Biochemist: A lone phenylalanine sits among the many charged and polar residues of this site on a putative bacterial adenylyl-sulfate kinase. The binder is a helical minibinder of 84 residues.

Target: MVIWMTGISGAGKTTIANSIIKSYKHKFPNLVNLDGDVIRQMYEDDLGYEEKDRIRQIKRIQKLCLFLENQNLIVIVSALYSNTELMDWNRKNFSEYFEIYLKATIDLVKERDPKGIYEKFAKGEEKNLVGLDIAWHEPKKPNLVIDMDKTKSFSDVKKNIIKNLHFLK

Starting binder: GLEEQRANFRRVLEAFLARKRRYYREREGMSAADAEEAVELVREEGLEHMDDLVAEYGGNPKDYIAPLNFTMSLVVVAQRRRKQ

A model of the two together, with the target as the first chain:
């Protein structure tokens, strides 16, 4: 099973994935976290943030997910970049696939800015940010959409996601 | 035990809120009234979900910061939109 969380930087993907792992890893030892930023570090940051390299990053993550799913692991993915072809590939190739879209406005992610990248972009010290100078391709067929701008708290987001994950039964 | 973990959560929450009140007033130019409103909403949400957060994160004070920052950002953005 692959649980794929997508959304622009700062939408909450990593915080939510880490929280789910912390809550459920002891009950589901085959639950693993595949964070896109950690994958970049494992490959010594060999890929940039231009659109071509973002596509290559997602394809790399897709191969890792196949490897892990084939060993009966439940993979939670935090991955930013999305397009129709990449999401269609996921639906066709994973044994069980659940797609979560963390929908957030630019205003919200600028306020959260956990990596400081939106502040650096405003200063001209950063480029290649999806939703600013790279087009954001909203997923067309997510299984669950969480509108981060209509949510009161972290706990409410987590409860909504947990309610929709069948393997937690 | 559980009462100690709840007491630790409350201490972390109030320290966090004091820092955020100061941050939004000094760095973001938020009015005293708006900063207090935002802080009170985050306090209410934190206390409402305290047992879930304590069960998940236990007694480690720094583990609460990411969830609390998340909630604070949601509250501040919602407040800004109401005041447009």
């Amino acid at each position: 099973m692959v649980i794929w969380m997508t959304g622009i930087s700062g939408a909450g993907k990593t915080t939510i994935a880490n929280s789910i792992i912390k809550s459920y890893k002891h009950k589901f030892p085959n639950l693993v976290n595949l964070d896109g930023d950690v994958i970049r570090q494992m490959y010594e940051d060999d890929l940039g943030y231009e659109e071509k390299d973002r596509i290559r990053q997602i394809k790399r993550i897709q191969k890792l997910c196949l490897f892990l799913e084939n060993q009966n692991l439940i993979v939670i993915v935090s991955a930013l970049y999305s397009n129709t072809e990449l999401m269609d590939w996921n639906r066709k190739n994973f044994s069980e696939y659940f797609e979560i879209y963390l929908k957030a406005t630019i205003d919200l992610v600028k306020e959260r800015d956990p990596k400081g990248i939106y502040e650096k972009f405003a200063k001209g010290e950063e480029k290649n940010l999806v939703g600013l100078d790279i087009a954001w391709h909203e997923p067309k067929k997510p299984n669950l959409v969480i509108d981060m701008d209509k949510t009161k708290s972290f706990s409410d987001v987590k409860k909504n996601i947990i309610k929709n994950l069948h393997f937690l039964k | 035990g559980l009462e100690e973990q709840r007491a630790n959560f409350r201490r972390v929450l109030e320290a966090f809120l004091a820092r955020k009140r100061r941050y939004y007033r000094e760095r973001e130019g938020m009015s005293a009234a708006d900063a207090e409103e935002a802080v009170e909403l985050v306090r209410e949400e934190g206390l409402e979900h305290m047992d879930d957060l304590v069960a998940e994160y236990g007694g480690n004070p720094k583990d609460y910061i990411a969830p609390l920052n998340f909630t604070m950002s949601l509250v501040v953005v919602a407040q800004r939109r109401r005041k447009q």

How do they meet?

Structural biologist: Binder helix 3 lies against that residue, target Phe154, while helices 1 and 2 add mostly polar contacts. Every structure here, like every gain, loss or tie, is computed rather than measured.

Biochemist: What do the binder mutations V75W and R81H do?

Structural biologist: Predicted affinity falls sharply. In helix 3, Val75 only grazes target Lys152, but Arg81 hydrogen-bonds to target Thr105 and forms a salt bridge with Asp149. Shorter, mostly neutral histidine may lose those links, or tryptophan may crowd the interface; there is no reliable pose to tell.

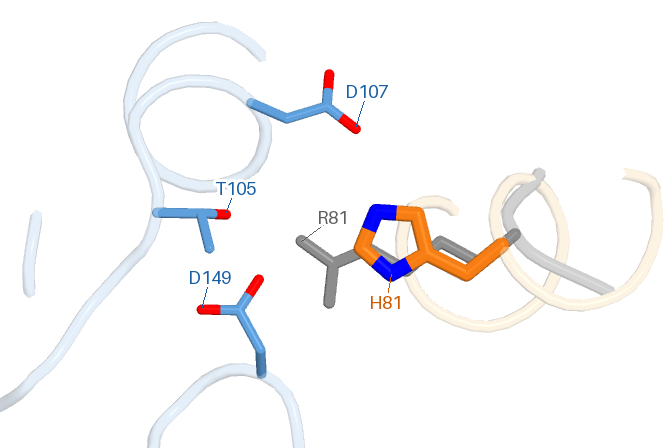
R81H beside target Thr105, Asp107 and Asp149, with the old side chain gray, the new one orange and target residues blue. Only one of the repeated predictions is pictured each time, with dashes for its possible hydrogen bonds; the text counts only contacts that most of the models share.

Biochemist: And E45F with E56I, in helix 2?

Structural biologist: This mutant comes out far behind the start in the prediction. Glu45 and Glu56 pair with target Lys152 and Lys158, respectively. Hydrophobic replacements cannot form salt bridges, a plausible cost, though the mutant's placement is uncertain.

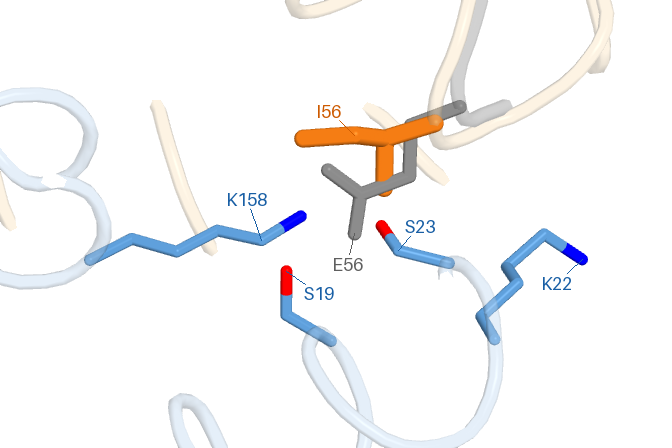
E56I, overlaid on the earlier design's pose, near target Ser19, Lys22, Ser23 and Lys158.

Biochemist: What about Y24K and D63Q?

Structural biologist: They are expected to reduce affinity. In helix 1, Lys24 replaces tyrosine's hydrogen bond and packing against target Glu111 with a salt bridge. In helix 3, neutral Gln63 loses aspartate's bridge to target Lys22. The new charge pair apparently fails to cover the losses.

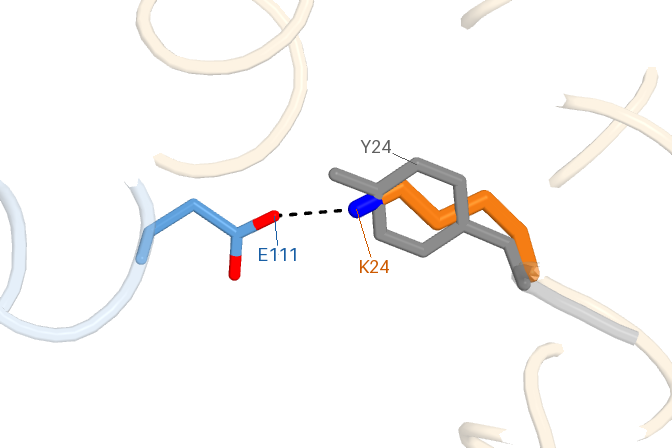
Y24K beside target Glu111.

Biochemist: How does Y24F fare with E45V?

Structural biologist: It is inferior to the start by the score. Lacking the hydroxyl, Phe24 lets go of target Glu111, which binder Arg27 picks up. Val45 gives up the bridge to target Lys152 and most contact with Ser153, while binder His49 switches its hydrogen bond from target Lys159 to Ser153. Either mutation could be responsible.

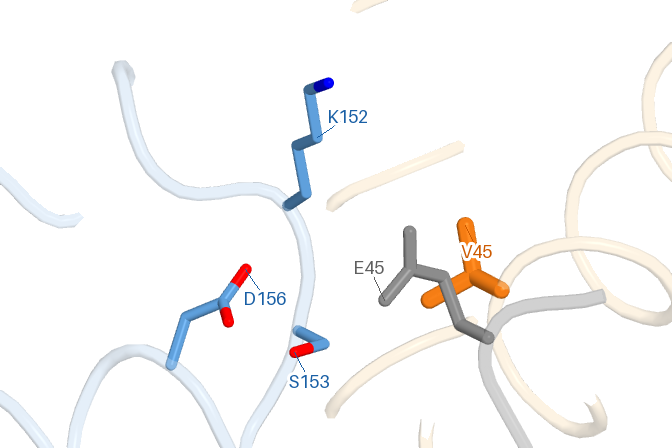
E45V near target Lys152, Ser153 and Asp156.

Biochemist: What happens with L53F and F70M?

Structural biologist: Predicted affinity rises greatly, making this the running best. In helix 2, Leu53 hardly reaches target Ser155, whereas Phe53 rests against Phe154. In helix 3, Met70 keeps phenylalanine's contacts with target Gly12, Thr15, Ile16, Met148 and Phe154, dropping Arg112. Binder Leu74 also gains target Met148, and binder Glu56 gains target Ser23. Flexible methionine may fit this largely nonpolar patch more comfortably, but the credit belongs to the pair.

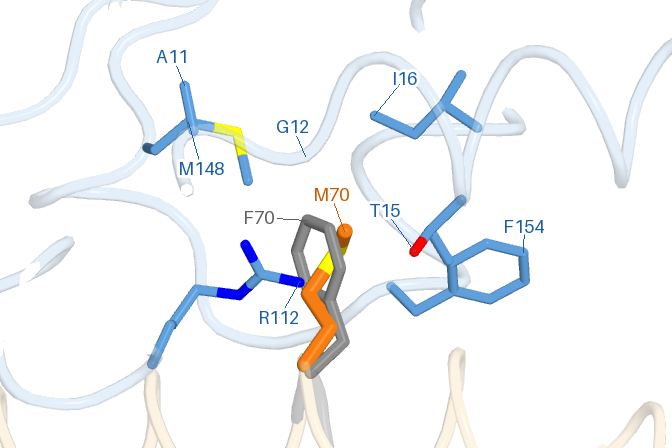
F70M among target Gly12, Thr15, Ile16, Arg112, Met148 and Phe154.

Biochemist: On that background, what of E45Q with the reversion F53L?

Structural biologist: The combination is computed to be unfavorable. Gln45 keeps the hydrogen bond to target Ser153 but loses the Lys152 bridge. Leu53 still touches target Phe154, though binder Glu56 leaves target Ser23. The larger ring may pack better, but its effect is not isolated.

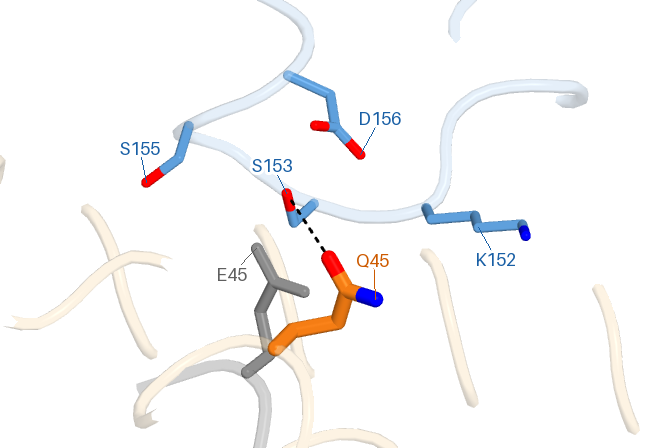
E45Q near target Lys152, Ser153, Ser155 and Asp156.

Biochemist: And E45L with S73D?

Structural biologist: That comes out behind the running best in the prediction. In helix 3, Asp73 adds a salt bridge to serine's contact with target Arg112. However, Leu45 loses the polar links to target Lys152 and Ser153, and binder Tyr24 disengages from target Glu111. Those losses may outweigh the bridge.

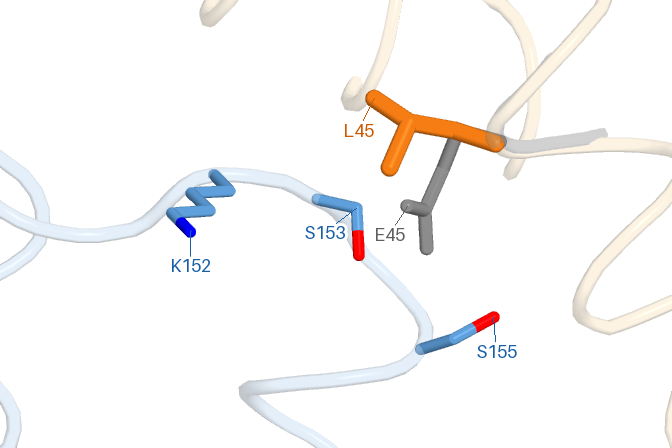
E45L beside target Lys152, Ser153 and Ser155.

Biochemist: What do H49N and S73R give?

Structural biologist: A large fall in predicted affinity, with no dependable pose. His49, in helix 2, lies against target Ser155 and hydrogen-bonds to Lys159. Asparagine may not reach as far, and Arg73 would put positive charge beside target Arg112.

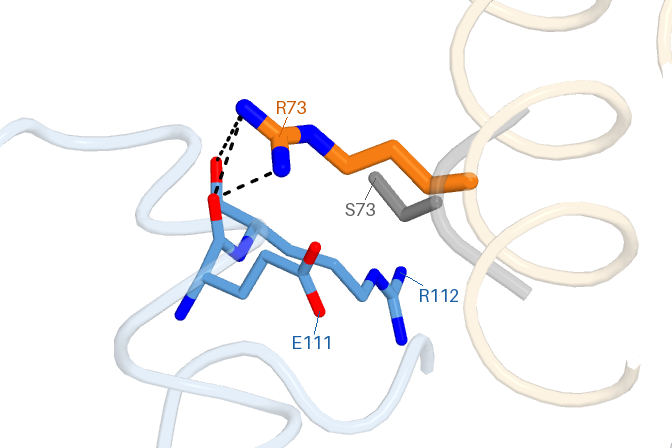
S73R near target Glu111 and Arg112.

Biochemist: How about H49W and M70I?

Structural biologist: This mutant is far inferior by the score and cannot be placed with confidence. Tryptophan may be too bulky beside target Ser155 and Lys159, and isoleucine, branched near the backbone, may not follow methionine's path toward target Ile16 and Phe154.

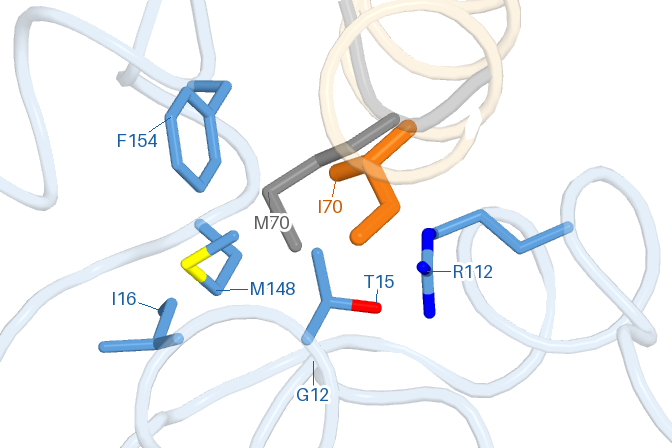
M70I, overlaid on the earlier design's pose, among target Gly12, Thr15, Ile16 and Phe154.

Biochemist: What about E45D and Y57A?

Structural biologist: They are expected to enhance affinity, and both join the running best. Asp45 keeps the hydrogen bond to target Ser153, giving up the Lys152 bridge but also the closeness to negatively charged Asp156. In helix 2, Ala57 drops tyrosine's hydrogen bond to target Ser19 and its contact with Lys22. Binder Glu56 now settles against both, and binder Asp63 against Lys22. Less repulsion, closer packing by these neighbors, or both could explain the gain.

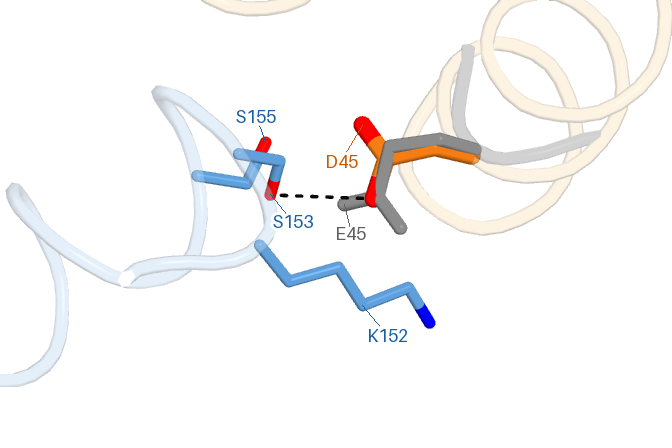
E45D beside target Lys152, Ser153 and Ser155.

Biochemist: From there, what do E56D and P67A do?

Structural biologist: Predicted affinity is about level, so neither is kept. Asp56 retains the bridge to target Lys158, exchanging Ser19 and Lys22 for a hydrogen bond to Ser23. In helix 3, Ala67 loses proline's contact with target Thr15 but still meets Phe154. The preserved contacts may suffice.

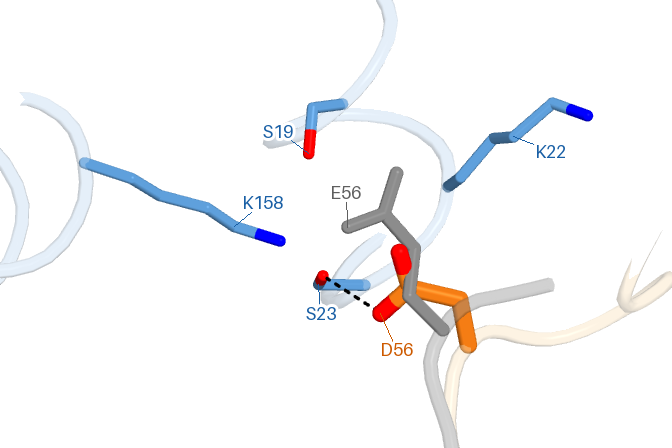
E56D near target Ser19, Lys22, Ser23 and Lys158.

Biochemist: And E56Q with V77R?

Structural biologist: Together they are computed to be unfavorable. Gln56 hydrogen-bonds to target Ser19 and Lys158 but has no charge for the salt bridge. In helix 3, Arg77 keeps valine's contact with target Leu108 and pairs with Asp107, yet leaves Glu111. Binder Arg81 also moves its hydrogen bond from target Thr105 to the Asp149 backbone, so the cost could arise on either helix.

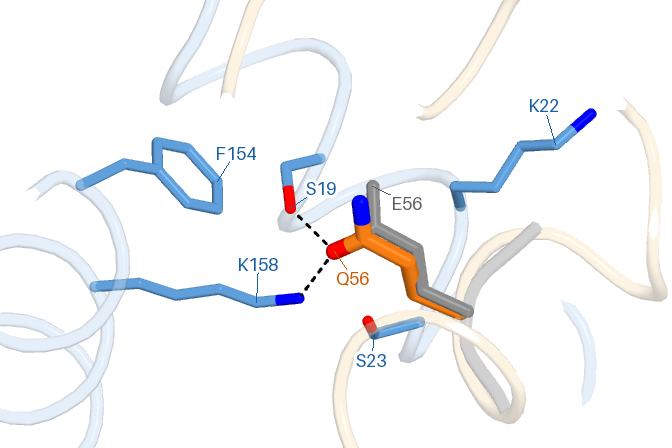
E56Q near target Ser19, Lys22, Phe154 and Lys158.

Biochemist: How do H49T and M70E fare?

Structural biologist: They come out far behind in the prediction, without a trustworthy pose. Glutamate would probably bury a charge where methionine meets target Ile16 and Phe154, which is costly because it must shed water. Threonine may also be too short for histidine's bond to target Lys159.

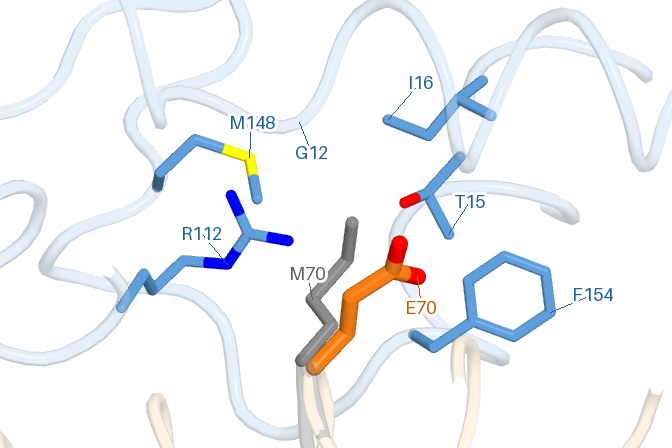
M70E, overlaid on the earlier design's pose, among target Gly12, Thr15, Ile16 and Phe154.

Biochemist: What happens with D63P and V76E?

Structural biologist: Predicted affinity falls steeply. Pro63 loses the bridge to target Lys22 and may disturb helix 3. Val76 only brushes target Glu111, and Glu76 finds no lasting partner. Its charge might repel Glu111, which loses its hydrogen bond to binder Tyr24 and its contact with binder Val77.

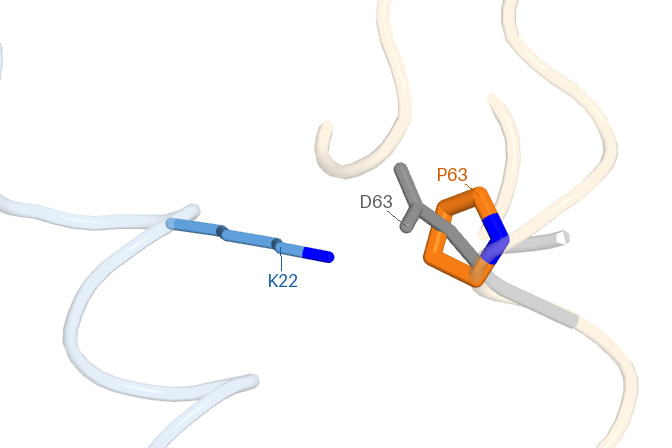
D63P beside target Lys22.

Biochemist: And Y24N with R80V?

Structural biologist: That mutant is inferior by the score. Target Glu111 loses both the hydrogen bond and packing from Tyr24 and the salt bridge from Arg80 in helix 3. Neither shorter replacement holds a contact. Binder Arg27 steps in with a bridge, apparently without making up the difference.

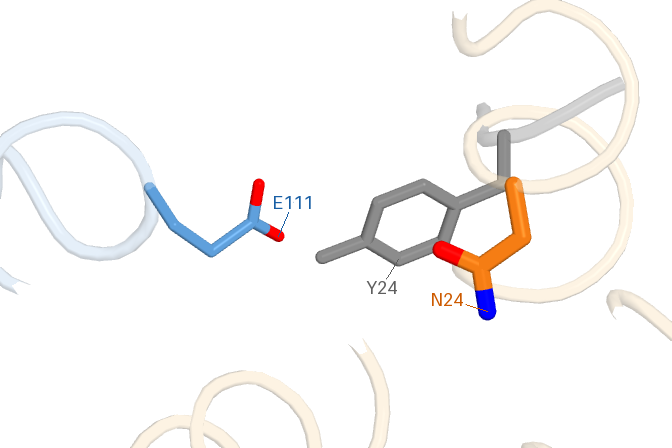
Y24N beside target Glu111.

Biochemist: What about Y24F with E56D?

Structural biologist: Predicted affinity is essentially unchanged, and the running best stands. Phe24 again releases target Glu111, but binder Arg27 and Val76 engage it. Asp56 keeps the bridge to target Lys158 and shifts from Ser19 and Lys22 to Ser23. The tyrosine hydroxyl thus seems dispensable here.

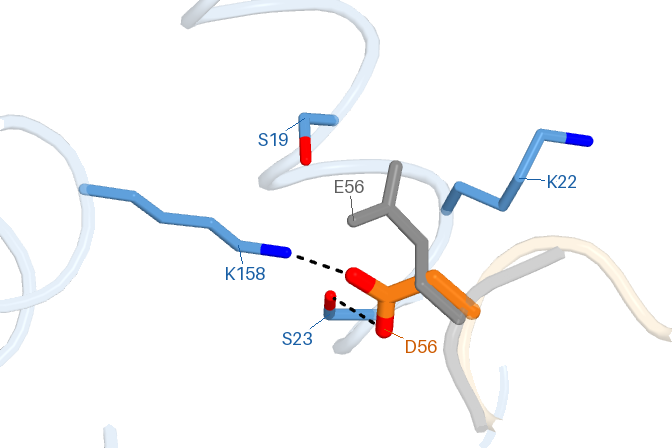
E56D with target Ser19, Lys22, Ser23 and Lys158.

Biochemist: Which design is best overall?

Structural biologist: The one carrying E45D, L53F, Y57A and F70M. It comes out far ahead of the start in the prediction, with a confidently modelled interface.

Its sequence: GLEEQRANFRRVLEAFLARKRRYYREREGMSAADAEEAVELVREDGLEHMDDFVAEAGGNPKDYIAPLNMTMSLVVVAQRRRKQ

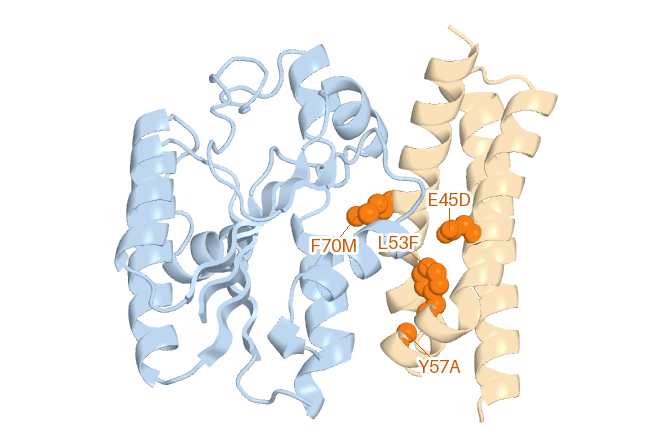
The final complex, with the target pale blue, the binder pale orange and side chains that differ from the start as orange spheres.

Biochemist: So what does this target want from a binder?

Structural biologist: The predictions favor a nonpolar face on helix 3: Met70 against target Ile16 and Phe154, with binder Leu74 and Val77 against target Leu108. Binder Thr71 adds a hydrogen bond to the Phe154 backbone. Methionine is favored together with binder Phe53, although that ring is not among the final steady contacts.

Around this core, they favor complementary charges: acidic binder residues at 56 and 63 for target Lys158 and Lys22, and arginines at 80 and 81 for target Glu111 and Asp149. On helix 2, they favor keeping His49 for target Lys159, and combining a short Asp45, bonded to target Ser153, with a small Ala57.

They disfavor charge or branching at binder position 70, hydrophobic residues at 45, arginine at 73, and removing the charges at 56, 63, 80 or 81. Since every mutant carries two mutations, each of these single-position preferences remains an inference.